Designing an antibody Fv against archaeal SepF

The target is the archaeal cell division protein SepF: MFGFFSRKKEEENEKENKEKETEEFQRENKEIIALSVSSKEDLKEALDEFKKGIPTLIGLQGFKKNGLGTTKSLVEELLSFTKKRRGNILGVGKDYLLLTPEHYTLRVQEF

The starting Fv, numbered sequentially along each chain, is: VH: EVQLQESGPSLVKPSQTLSLTCSVTGDSVSDDSWSWIRKFPGNKLEYMGYISLDGGTSYHPSLKSRISITRDTSKNQYYLQLNSVTTEDTATYYCASSDAFVWGAGTTVTVSS VL: DIVLTQSPATLSVTPGDSVSLSCRASQSVFIDLHWYQQKSHESPRLLIKYAAFRASGIPSRFSGSGSGTDFTLSINSVETEDFGMYFCQQTFRRLDTFGGGTKLEIK

The two are predicted to dock like this:
């Protein structure tokens, strides 16, 4: 009789803790990834992160040095890629591009 | 090169469910967002909705209670279900990329007794 | 919903004429406005993307202009294969909407 009551109470507490952990575990982690793009492999990595739904900040300085194309051609490619997938693209200074996946709203405020 | 091909019935009775399939080649259905668009008699185009990379959907408000867009990544296909059809749903149905830059050939569906 | 109003509904011209088709949005769509041609029994064909950029394989007689709410498709020296329906589409705001179309027909 002792072991039966103790086990039953233990099971009830364990169920509550699992429900709590399940609720906390089901909360999504929010990430933003920043990458310097100096190679085709770097670009592919950035685009793969974007396709996972992760906002991606791309640094452009290495792109020009390694002869991957012009900044204009890269921006046109990224614009097509992101818009086709319901995302957005924003220039941040002259050396960075921010790619935002679907469900993010870019609000740009003049300063 | 991405190609899209619709398949399904050309005649559906009122109150039934319209079910269409889009077969995708040249891209993975999970790599992009995909849409259904219809053209009514009289040349009006309606963007019905889309399925995103993550499998989430967005639907036209007037269709939201009776439309479902789903996909099967193993078959590289995505689908339209439109429940409780009426003669007002008679149209040519197109699958398309989410931005509508690439279109299927279209399939004409008549809703009639 | 963003309403796209195309005008005129019908445009009757002789081959060799130059024409302009209008698309007006009920609110700004920035440059996220695209133009399509659709001939009888065919799927829509993308002509112009993002207000002004010709799609691949589109003849240079087609051009687009505008931003915000007022957009124009221009056809310089219409050819006989150009007759058909023309639609604008906005992709700025969910869900996308299409204009009612302009029919380009032989006079």
């Amino acid at each position: 009789m002792f072991g039966f009551f103790s086990r039953k109470k233990e099971e009830e507490n364990e169920k509550e803790n699992k429900e709590k952990e399940t609720e906390e575990f089901q909360r999504e982690n929010k990430e933003i990834i920043a990458l310097s793009v100096s190679s085709k492999e770097d670009l592919k990595e950035a685009l793969d992160e974007f396709k996972k739904g992760i906002p991606t900040l791309i640094g452009l300085q290495g792109f020009k040095k390694n002869g991957l194309g012009t900044t204009k051609s890269l921006v046109e490619e990224l614009l097509s890629f992101t818009k086709k997938r319901r995302g957005n693209i924003l220039g941040v200074g002259k050396d960075y591009l921010l790619l935002t996946p679907e469900h993010y709203t870019l609000r740009v405020q003049e300063f | 090169e991405v190609q899209l091909q619709e398949s399904g019935p050309s005649l559906v009775k009122p109150s039934q469910t319209l079910s269409l399939t889009c077969s995708v080649t040249g891209d993975s259905v999970s790599d992009d967002s995909w849409s259904w668009i219809r053209k009514f008699p009289g040349n009006k185009l309606e963007y019905m909705g889309y399925i995103s990379l993550d499998g989430g959907t967005s639907y036209h408000p007037s269709l939201k209670s009776r439309i479902s867009i789903t996909r099967d990544t193993s078959k590289n296909q995505y689908y339209l279900q439109l429940n409780s059809v009426t003669t007002e749903d008679t149209a040519t149905y197109y699958c398309a990329s989410s931005d509508a830059f690439v279109w299927g050939a279209g399939t004409t569906v008549t809703v009639s007794s | 919903d963003i309403v796209l109003t195309q005008s005129p509904a019908t445009l009757s011209v002789t081959p060799g004429d130059s024409v302009s088709l209008s698309c007006r949005a009920s609110q700004s769509v920035f440059i996220d406005l695209h133009w399509y041609q659709q001939k009888s029994h065919e799927s829509p064909r993308l002509l112009i993307k993002y207000a002004a950029f010709r799609a691949s394989g589109i003849p240079s007689r087609f051009s687009g202009s505008g931003s915000g709410t007022d957009f124009t498709l221009s056809i310089n020296s219409v050819e006989t294969e150009d007759f058909g329906m023309y639609f604008c589409q906005q992709t700025f705001r969910r869900l996308d909407t299409f204009g009612g179309g302009t029919k380009l027909e032989i006079k």

All structures and outcomes here come from computational predictions of the binding interface, not from measurements.

1. The first mutant combines heavy-chain D99S with light-chain D32N and D96E, and the modelled interaction gets stronger. Light-chain Asp96 forms a salt bridge with target Arg86, whereas Glu96 bridges to both Arg86 and Lys83, probably because it reaches farther. Light-chain Asn32 gives up the aspartate's bridge to Lys83, and heavy-chain Ser99 still rests against target Lys84. New contacts also appear at target Leu106 and Val108. No single substitution can take the credit, and all three are carried forward.

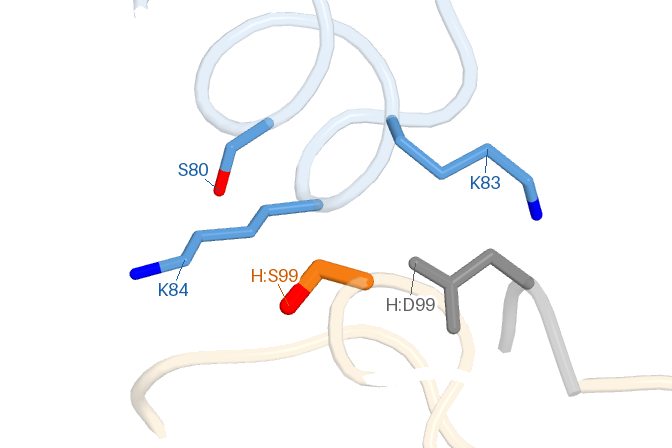
Heavy-chain D99S near target Ser80, Lys83 and Lys84, with the old side chain in gray, the new one in orange and target residues in blue. Throughout, dashed lines are the polar contacts of just the one model drawn; a bond that most other predictions lack is treated as absent in the text.

2. Heavy-chain S33N and Y50N are predicted to be strongly deleterious relative to the best design so far. Tyr50 lies against target Arg86 and hydrogen-bonds to Glu102, while Asn50 offers only a hydrogen bond to Arg86. Asn33 touches that arginine but lacks the serine's bond to it. Arg86 finds new partners, yet loses its bonds to heavy-chain Tyr47 and Ser98 and its salt bridge with light-chain Glu96. Disturbing this network is the likely cost.

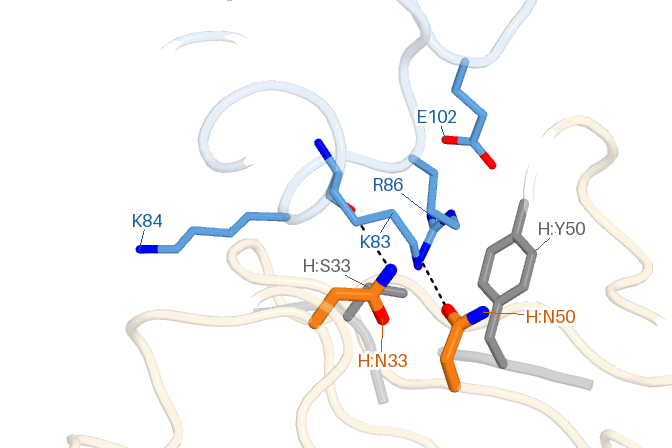
Heavy-chain S33N and Y50N with target Lys83, Lys84, Arg86 and Glu102.

3. Heavy-chain S52N and L53I, together with light-chain F92I, are predicted to be beneficial. Ser52 hardly reaches the target, but Asn52 hydrogen-bonds to target Glu102 and the Arg85 backbone while packing against Arg85 and Arg86. An amide can both donate and accept hydrogen bonds, which plausibly suits this polar spot. Ile53 keeps the leucine's contacts, and Ile92 retains target Leu106 and a backbone bond to Asn88, though it packs less widely than phenylalanine. All three substitutions are kept.

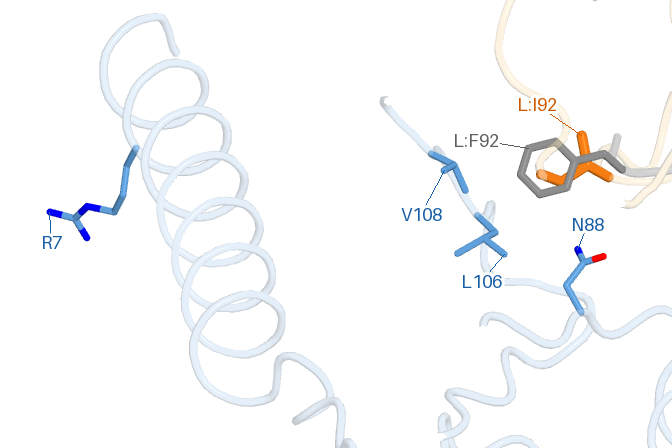
Light-chain F92I with target Asn88, Leu106 and Val108.

4. With heavy-chain F101L and light-chain F30A, the modelled interaction strengthens. Both remove packing: Phe101 lies against target Lys83 and Phe30 against Leu90, whereas Leu101 has no consistent contact and Ala30 only grazes the surface. Elsewhere, heavy-chain Ser98 bonds to target Arg86 and the light-chain Thr91 backbone to Lys83, while other hydrogen bonds disappear. Smaller side chains may let the loops settle, but the contacts give no clear explanation. Both substitutions join the best design so far.

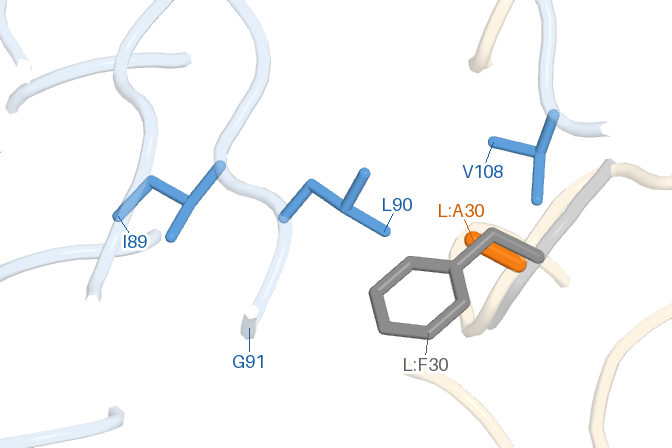
Light-chain F30A with target Ile89, Leu90, Gly91 and Val108.

5. Heavy-chain D32E and S35Y plus light-chain R94K make the modelled interaction much weaker. The mutant cannot be placed reliably on the target, so its contacts are unknown. In the best design so far, Arg94 hydrogen-bonds to target His103, Asp32 brushes Lys84, and Ser35 sits just beside Arg86. A tyrosine at position 35 might crowd that arginine.

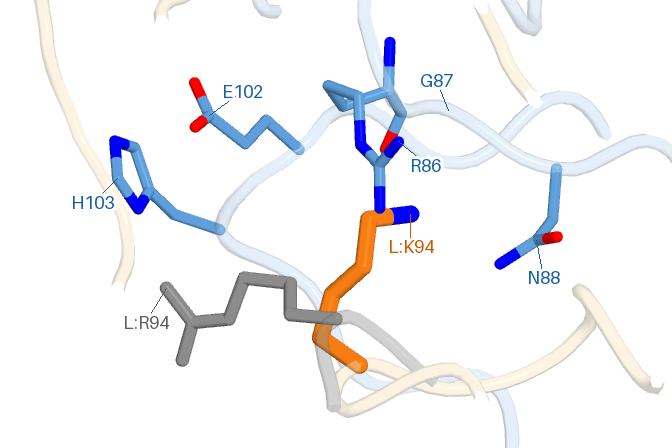
Light-chain R94K, superimposed near target Arg86, Glu102 and His103.

6. A mutant carrying heavy-chain S33N and S98R and light-chain R94F is predicted to be highly deleterious. No dependable binding arrangement emerges. Beforehand, Ser33 packs against target Arg86, Ser98 hydrogen-bonds to it, and Arg94 bonds to target His103. Arg98 would put a bulky positive group next to a positive target residue, a plausible problem that cannot be separated from the other two.

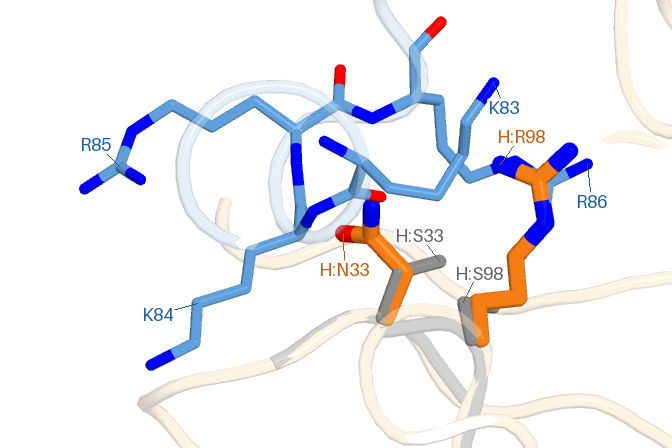
Heavy-chain S33N and S98R, superimposed near target Lys83 through Arg86.

7. Light-chain N32L and F53Y weaken the modelled interaction. Leu32 packs against target Asn88, which the asparagine only skims. However, Phe53 covers Lys72, Val75 and Glu76 on the target helix, and Tyr53 keeps only Lys72. The added hydroxyl may keep the ring from seating as well near the nonpolar valine.

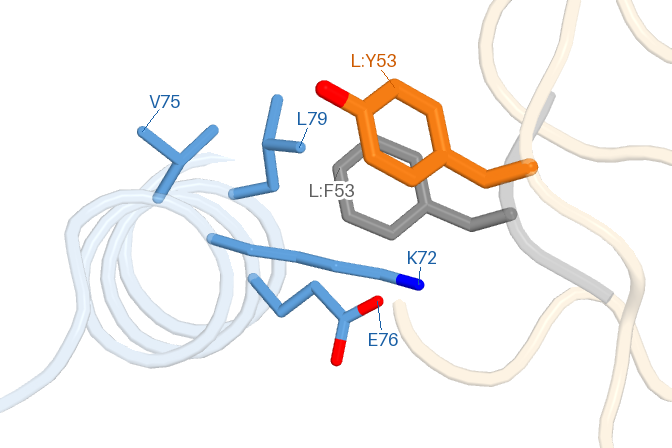
Light-chain F53Y with target Lys72, Val75, Glu76 and Leu79.

8. Heavy-chain D32N, Y50H and S98G leave the modelled interaction far weaker. His50 preserves the hydrogen bond to target Glu102 but not the tyrosine's packing against it, and Gly98 loses the serine's bond to target Arg86. Asn32 gains contact with target Lys84, while heavy-chain Asn52 stops packing against Arg85. The larger ring at position 50 may matter as well as its hydrogen bond.

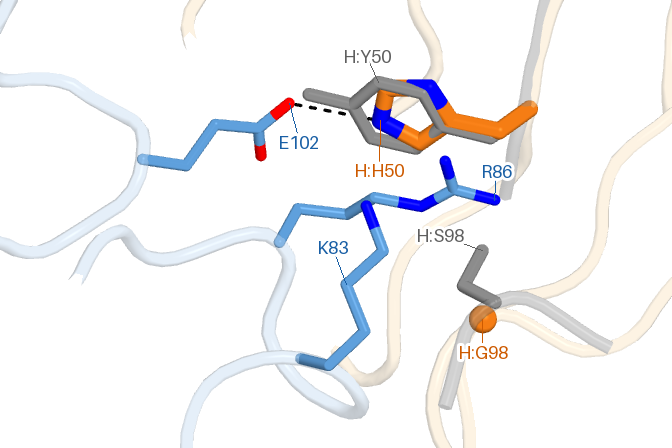
Heavy-chain Y50H and S98G with target Lys83, Arg86 and Glu102.

9. Combining heavy-chain D31Y with light-chain R94G and E96D is predicted to be very deleterious. Tyr31 remains as peripheral as the aspartate, and Asp96 keeps the salt bridge to target Arg86. Gly94 trades the bond to target His103 for a backbone bond to Arg86. Since target Lys83 actually gains partners, the contacts hardly explain so large a loss. Glycine may make the light-chain loop too flexible.

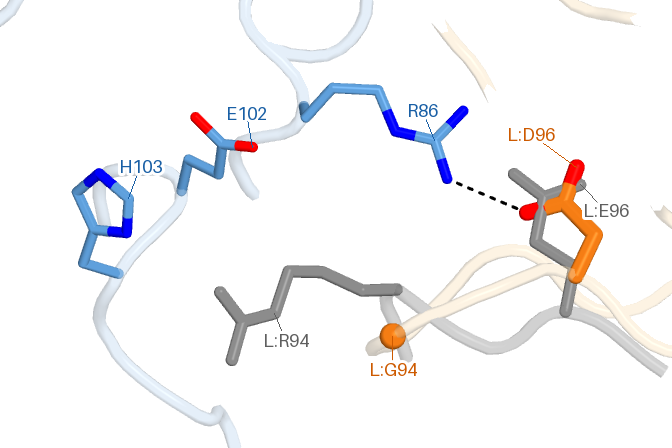
Light-chain R94G and E96D with target Arg86, Glu102 and His103.

10. Heavy-chain D32F and S35D with light-chain I92E weaken the modelled interaction sharply. Two marginal positions gain contacts, as Phe32 lies against target Lys84 and Arg85 and Asp35 forms a salt bridge with Arg86. But Glu92 loses the isoleucine's hold on target Leu106 and Asn88, and the Fv shifts. A charge probably fits poorly beside that leucine, and a new salt bridge does not guarantee a better interface.

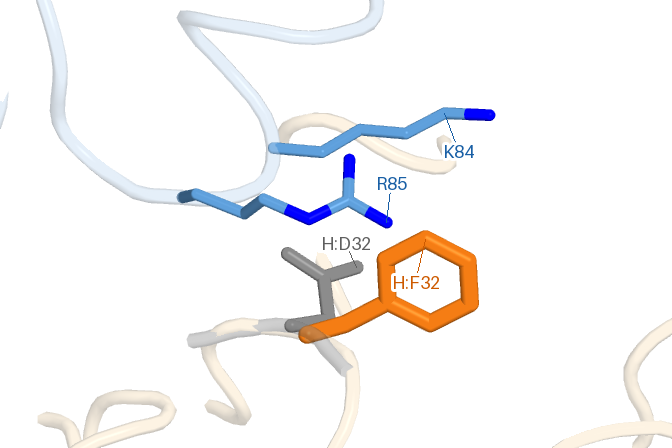
Heavy-chain D32F, superimposed near target Lys84 and Arg85.

11. Heavy-chain S98P with light-chain I31F and Y50L is predicted to be about neutral. Pro98 replaces the hydrogen bond to target Arg86 with packing. Phe31 meets target Ile89 and Leu90 instead of Leu79, which Leu50 still covers. Heavy-chain Asp32 gains a salt bridge to target Lys84, and light-chain Arg94 loses its bond to His103. Gains and losses appear to balance, and the mutant is not carried forward.

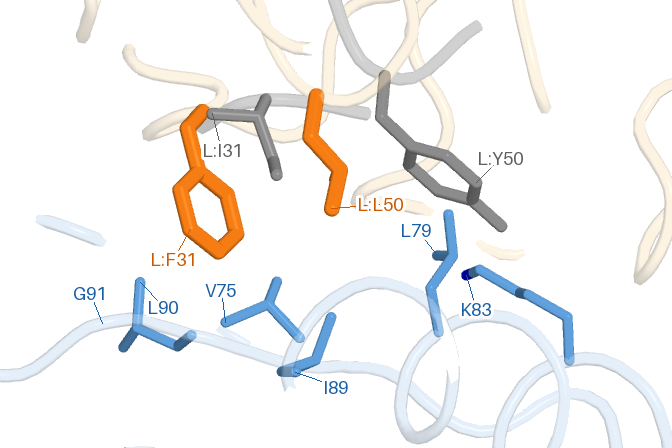
Light-chain I31F and Y50L with target Leu79, Lys83, Ile89 and Leu90.

12. After heavy-chain D31E and S98V and light-chain R93T, the modelled interaction is essentially unchanged. Glu31 stays at the margin, and Val98 packs against target Lys83 and Arg86 in place of the serine's hydrogen bond. Thr93 gives up target Thr105 and Leu106, and heavy-chain Asn52 loses some contacts, but new light-chain contacts with Lys83 may compensate. The hydroxyl at position 98 again seems replaceable. The best design so far stands.

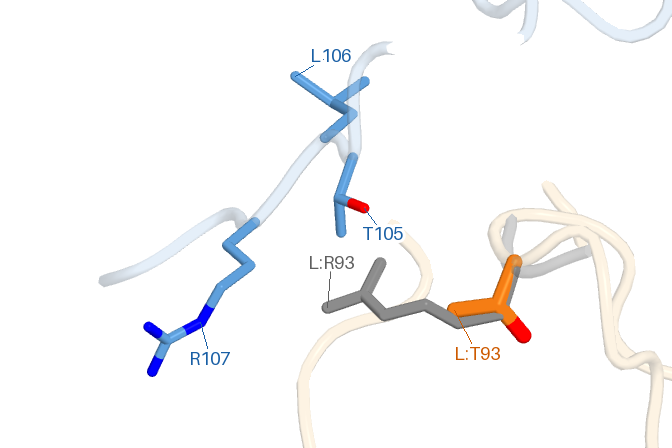
Light-chain R93T with target Thr105, Leu106 and Arg107.

13. Heavy-chain D32A and N52G plus light-chain R94L are predicted to be severely deleterious, and no trustworthy complex results. Glycine removes the amide that links position 52 to target Arg85 and Glu102, and leucine cannot reproduce the bond from Arg94 to target His103. These losses are plausible causes, although Asp32 could matter more than its faint contact with target Lys84 suggests.

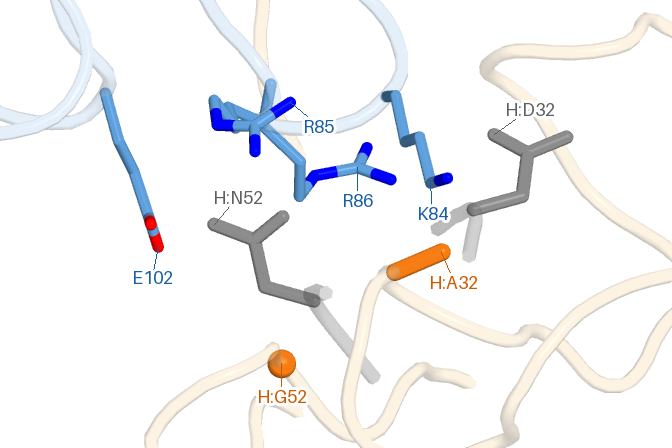
Heavy-chain N52G and D32A with target Lys84, Arg85, Arg86 and Glu102.

14. With heavy-chain N52M and light-chain A30Y and T91R, the modelled interaction gets much weaker. The position of the Fv is uncertain, so only the old contacts offer clues. Methionine lacks the hydrogen-bonding amide of Asn52, and tyrosine returns bulk to the space near target Leu90. Arg91 adds positive charge where the threonine's backbone bonds to target Lys83. Any of these could contribute.

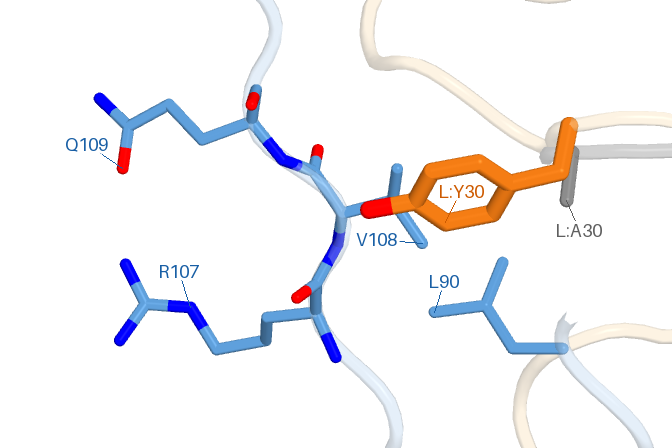
Light-chain A30Y, superimposed near target Leu90, Arg107, Val108 and Gln109.

15. Light-chain A30G and Y50K greatly weaken the modelled interaction, leaving no reliable structure to inspect. Tyr50 normally rests on target Leu79. Lysine would replace that aromatic surface with a charge near target Lys83, probably a poor match. Ala30 makes little contact, but glycine there could loosen its loop.

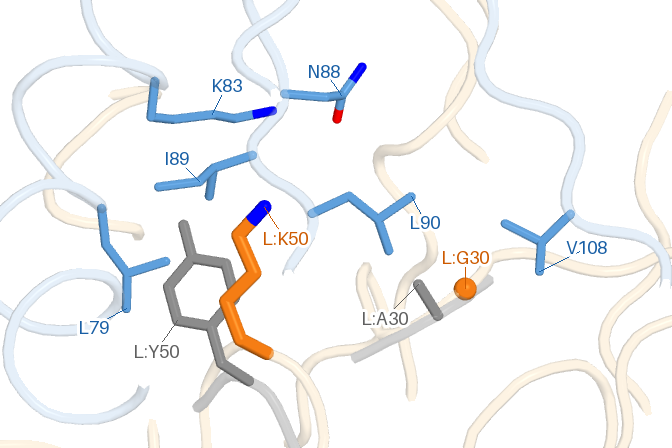
Light-chain Y50K and A30G with target Leu79, Lys83, Leu90 and Val108.

16. Heavy-chain S33T with light-chain S28K and F53Y is predicted to be deleterious. Thr33 and Lys28 keep the serines' contacts and add hydrogen bonds to the target backbone at Lys84 and Gln109, respectively. Against this, Tyr53 again loses target Val75, and heavy-chain Asn52 loses its bond to Arg85 and its packing against Arg86. The neutral mutant 12 shares those Asn52 losses, so suspicion falls more on Tyr53, without proof.

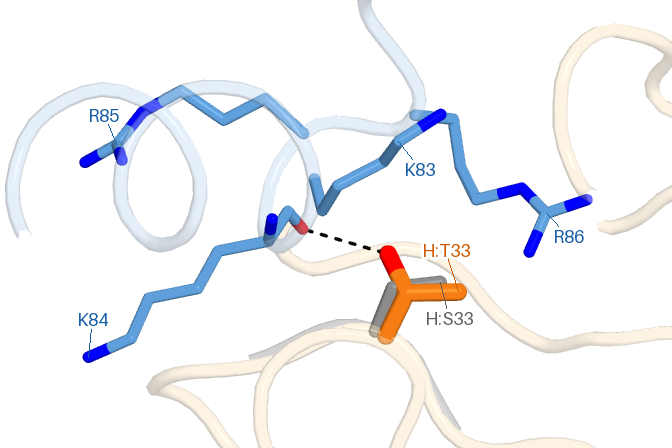
Heavy-chain S33T with target Lys83, Lys84, Arg85 and Arg86.

17. When heavy-chain N52S accompanies light-chain S28V and T91S, the modelled interaction gets weaker. Val28 still touches target Val108, and Ser91 keeps the backbone bond to target Lys83. Ser52, however, makes neither of the asparagine's hydrogen bonds to target Arg85 and Glu102. This reverses part of mutant 3 and supports the inference that serine is too short here.

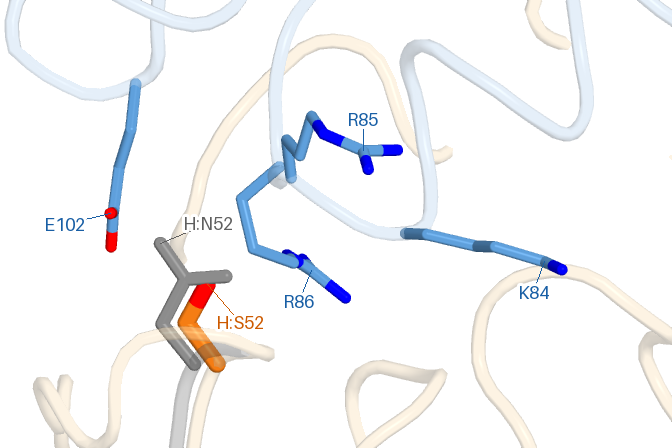
Heavy-chain N52S with target Lys84, Arg85, Arg86 and Glu102.

18. Heavy-chain I53F and light-chain S28T and N32S are together predicted to be strongly deleterious. Ile53 packs against target Lys84 and Arg85, but Phe53 retains only Arg85. Thr28 keeps target Val108, and Ser32, like the asparagine, makes only glancing contact. The ring may fit less well than a branched aliphatic chain, though these modest changes do not account for the size of the loss.

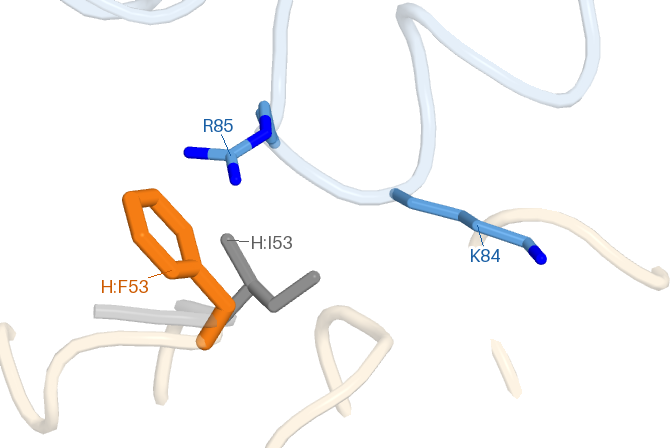
Heavy-chain I53F with target Lys84 and Arg85.

The best design overall is mutant 4, whose modelled interaction is far stronger than that of the starting Fv. It carries heavy-chain S52N, L53I, D99S and F101L and light-chain F30A, D32N, F92I and D96E.

Its sequence is: VH: EVQLQESGPSLVKPSQTLSLTCSVTGDSVSDDSWSWIRKFPGNKLEYMGYINIDGGTSYHPSLKSRISITRDTSKNQYYLQLNSVTTEDTATYYCASSSALVWGAGTTVTVSS VL: DIVLTQSPATLSVTPGDSVSLSCRASQSVAINLHWYQQKSHESPRLLIKYAAFRASGIPSRFSGSGSGTDFTLSINSVETEDFGMYFCQQTIRRLETFGGGTKLEIK

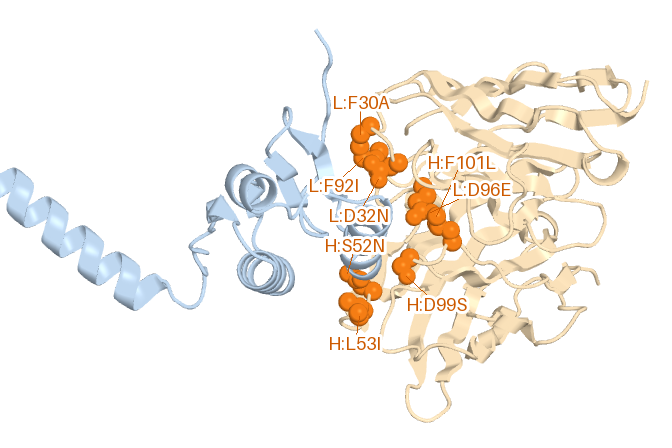
The whole final complex, with the target in pale blue, the binder in pale orange and side chains that differ from the start as orange spheres.

The predictions favor a binder that surrounds the target's basic stretch from Lys83 to Arg86 and also engages Glu102. Around Arg86, they favor glutamate at light-chain 96 and tyrosines at heavy-chain 47 and 50, with small serines at heavy-chain 33 and 35. Heavy-chain 52 does best as an asparagine linking target Arg85 and Glu102, next to an aliphatic residue at 53. Heavy-chain 98 accepts serine, proline or valine.

On the flanks, the predictions favor nonpolar light-chain packing: Phe53 on the target helix around Val75, tyrosine or leucine at 50 against target Leu79, and Ile92 against target Leu106. Alanine at light-chain 30 and leucine at heavy-chain 101 are jointly preferred to phenylalanines.

The predictions disfavor mutants that put bulky residues at heavy-chain 35 or 98, shrink heavy-chain Tyr50, add charge at light-chain 50 or 92, or put tyrosine at light-chain 53. Every mutant that replaces heavy-chain Asp32 or light-chain Arg94 also fares much worse, despite their modest contacts. Because the substitutions always come in groups, each single-position preference remains an inference.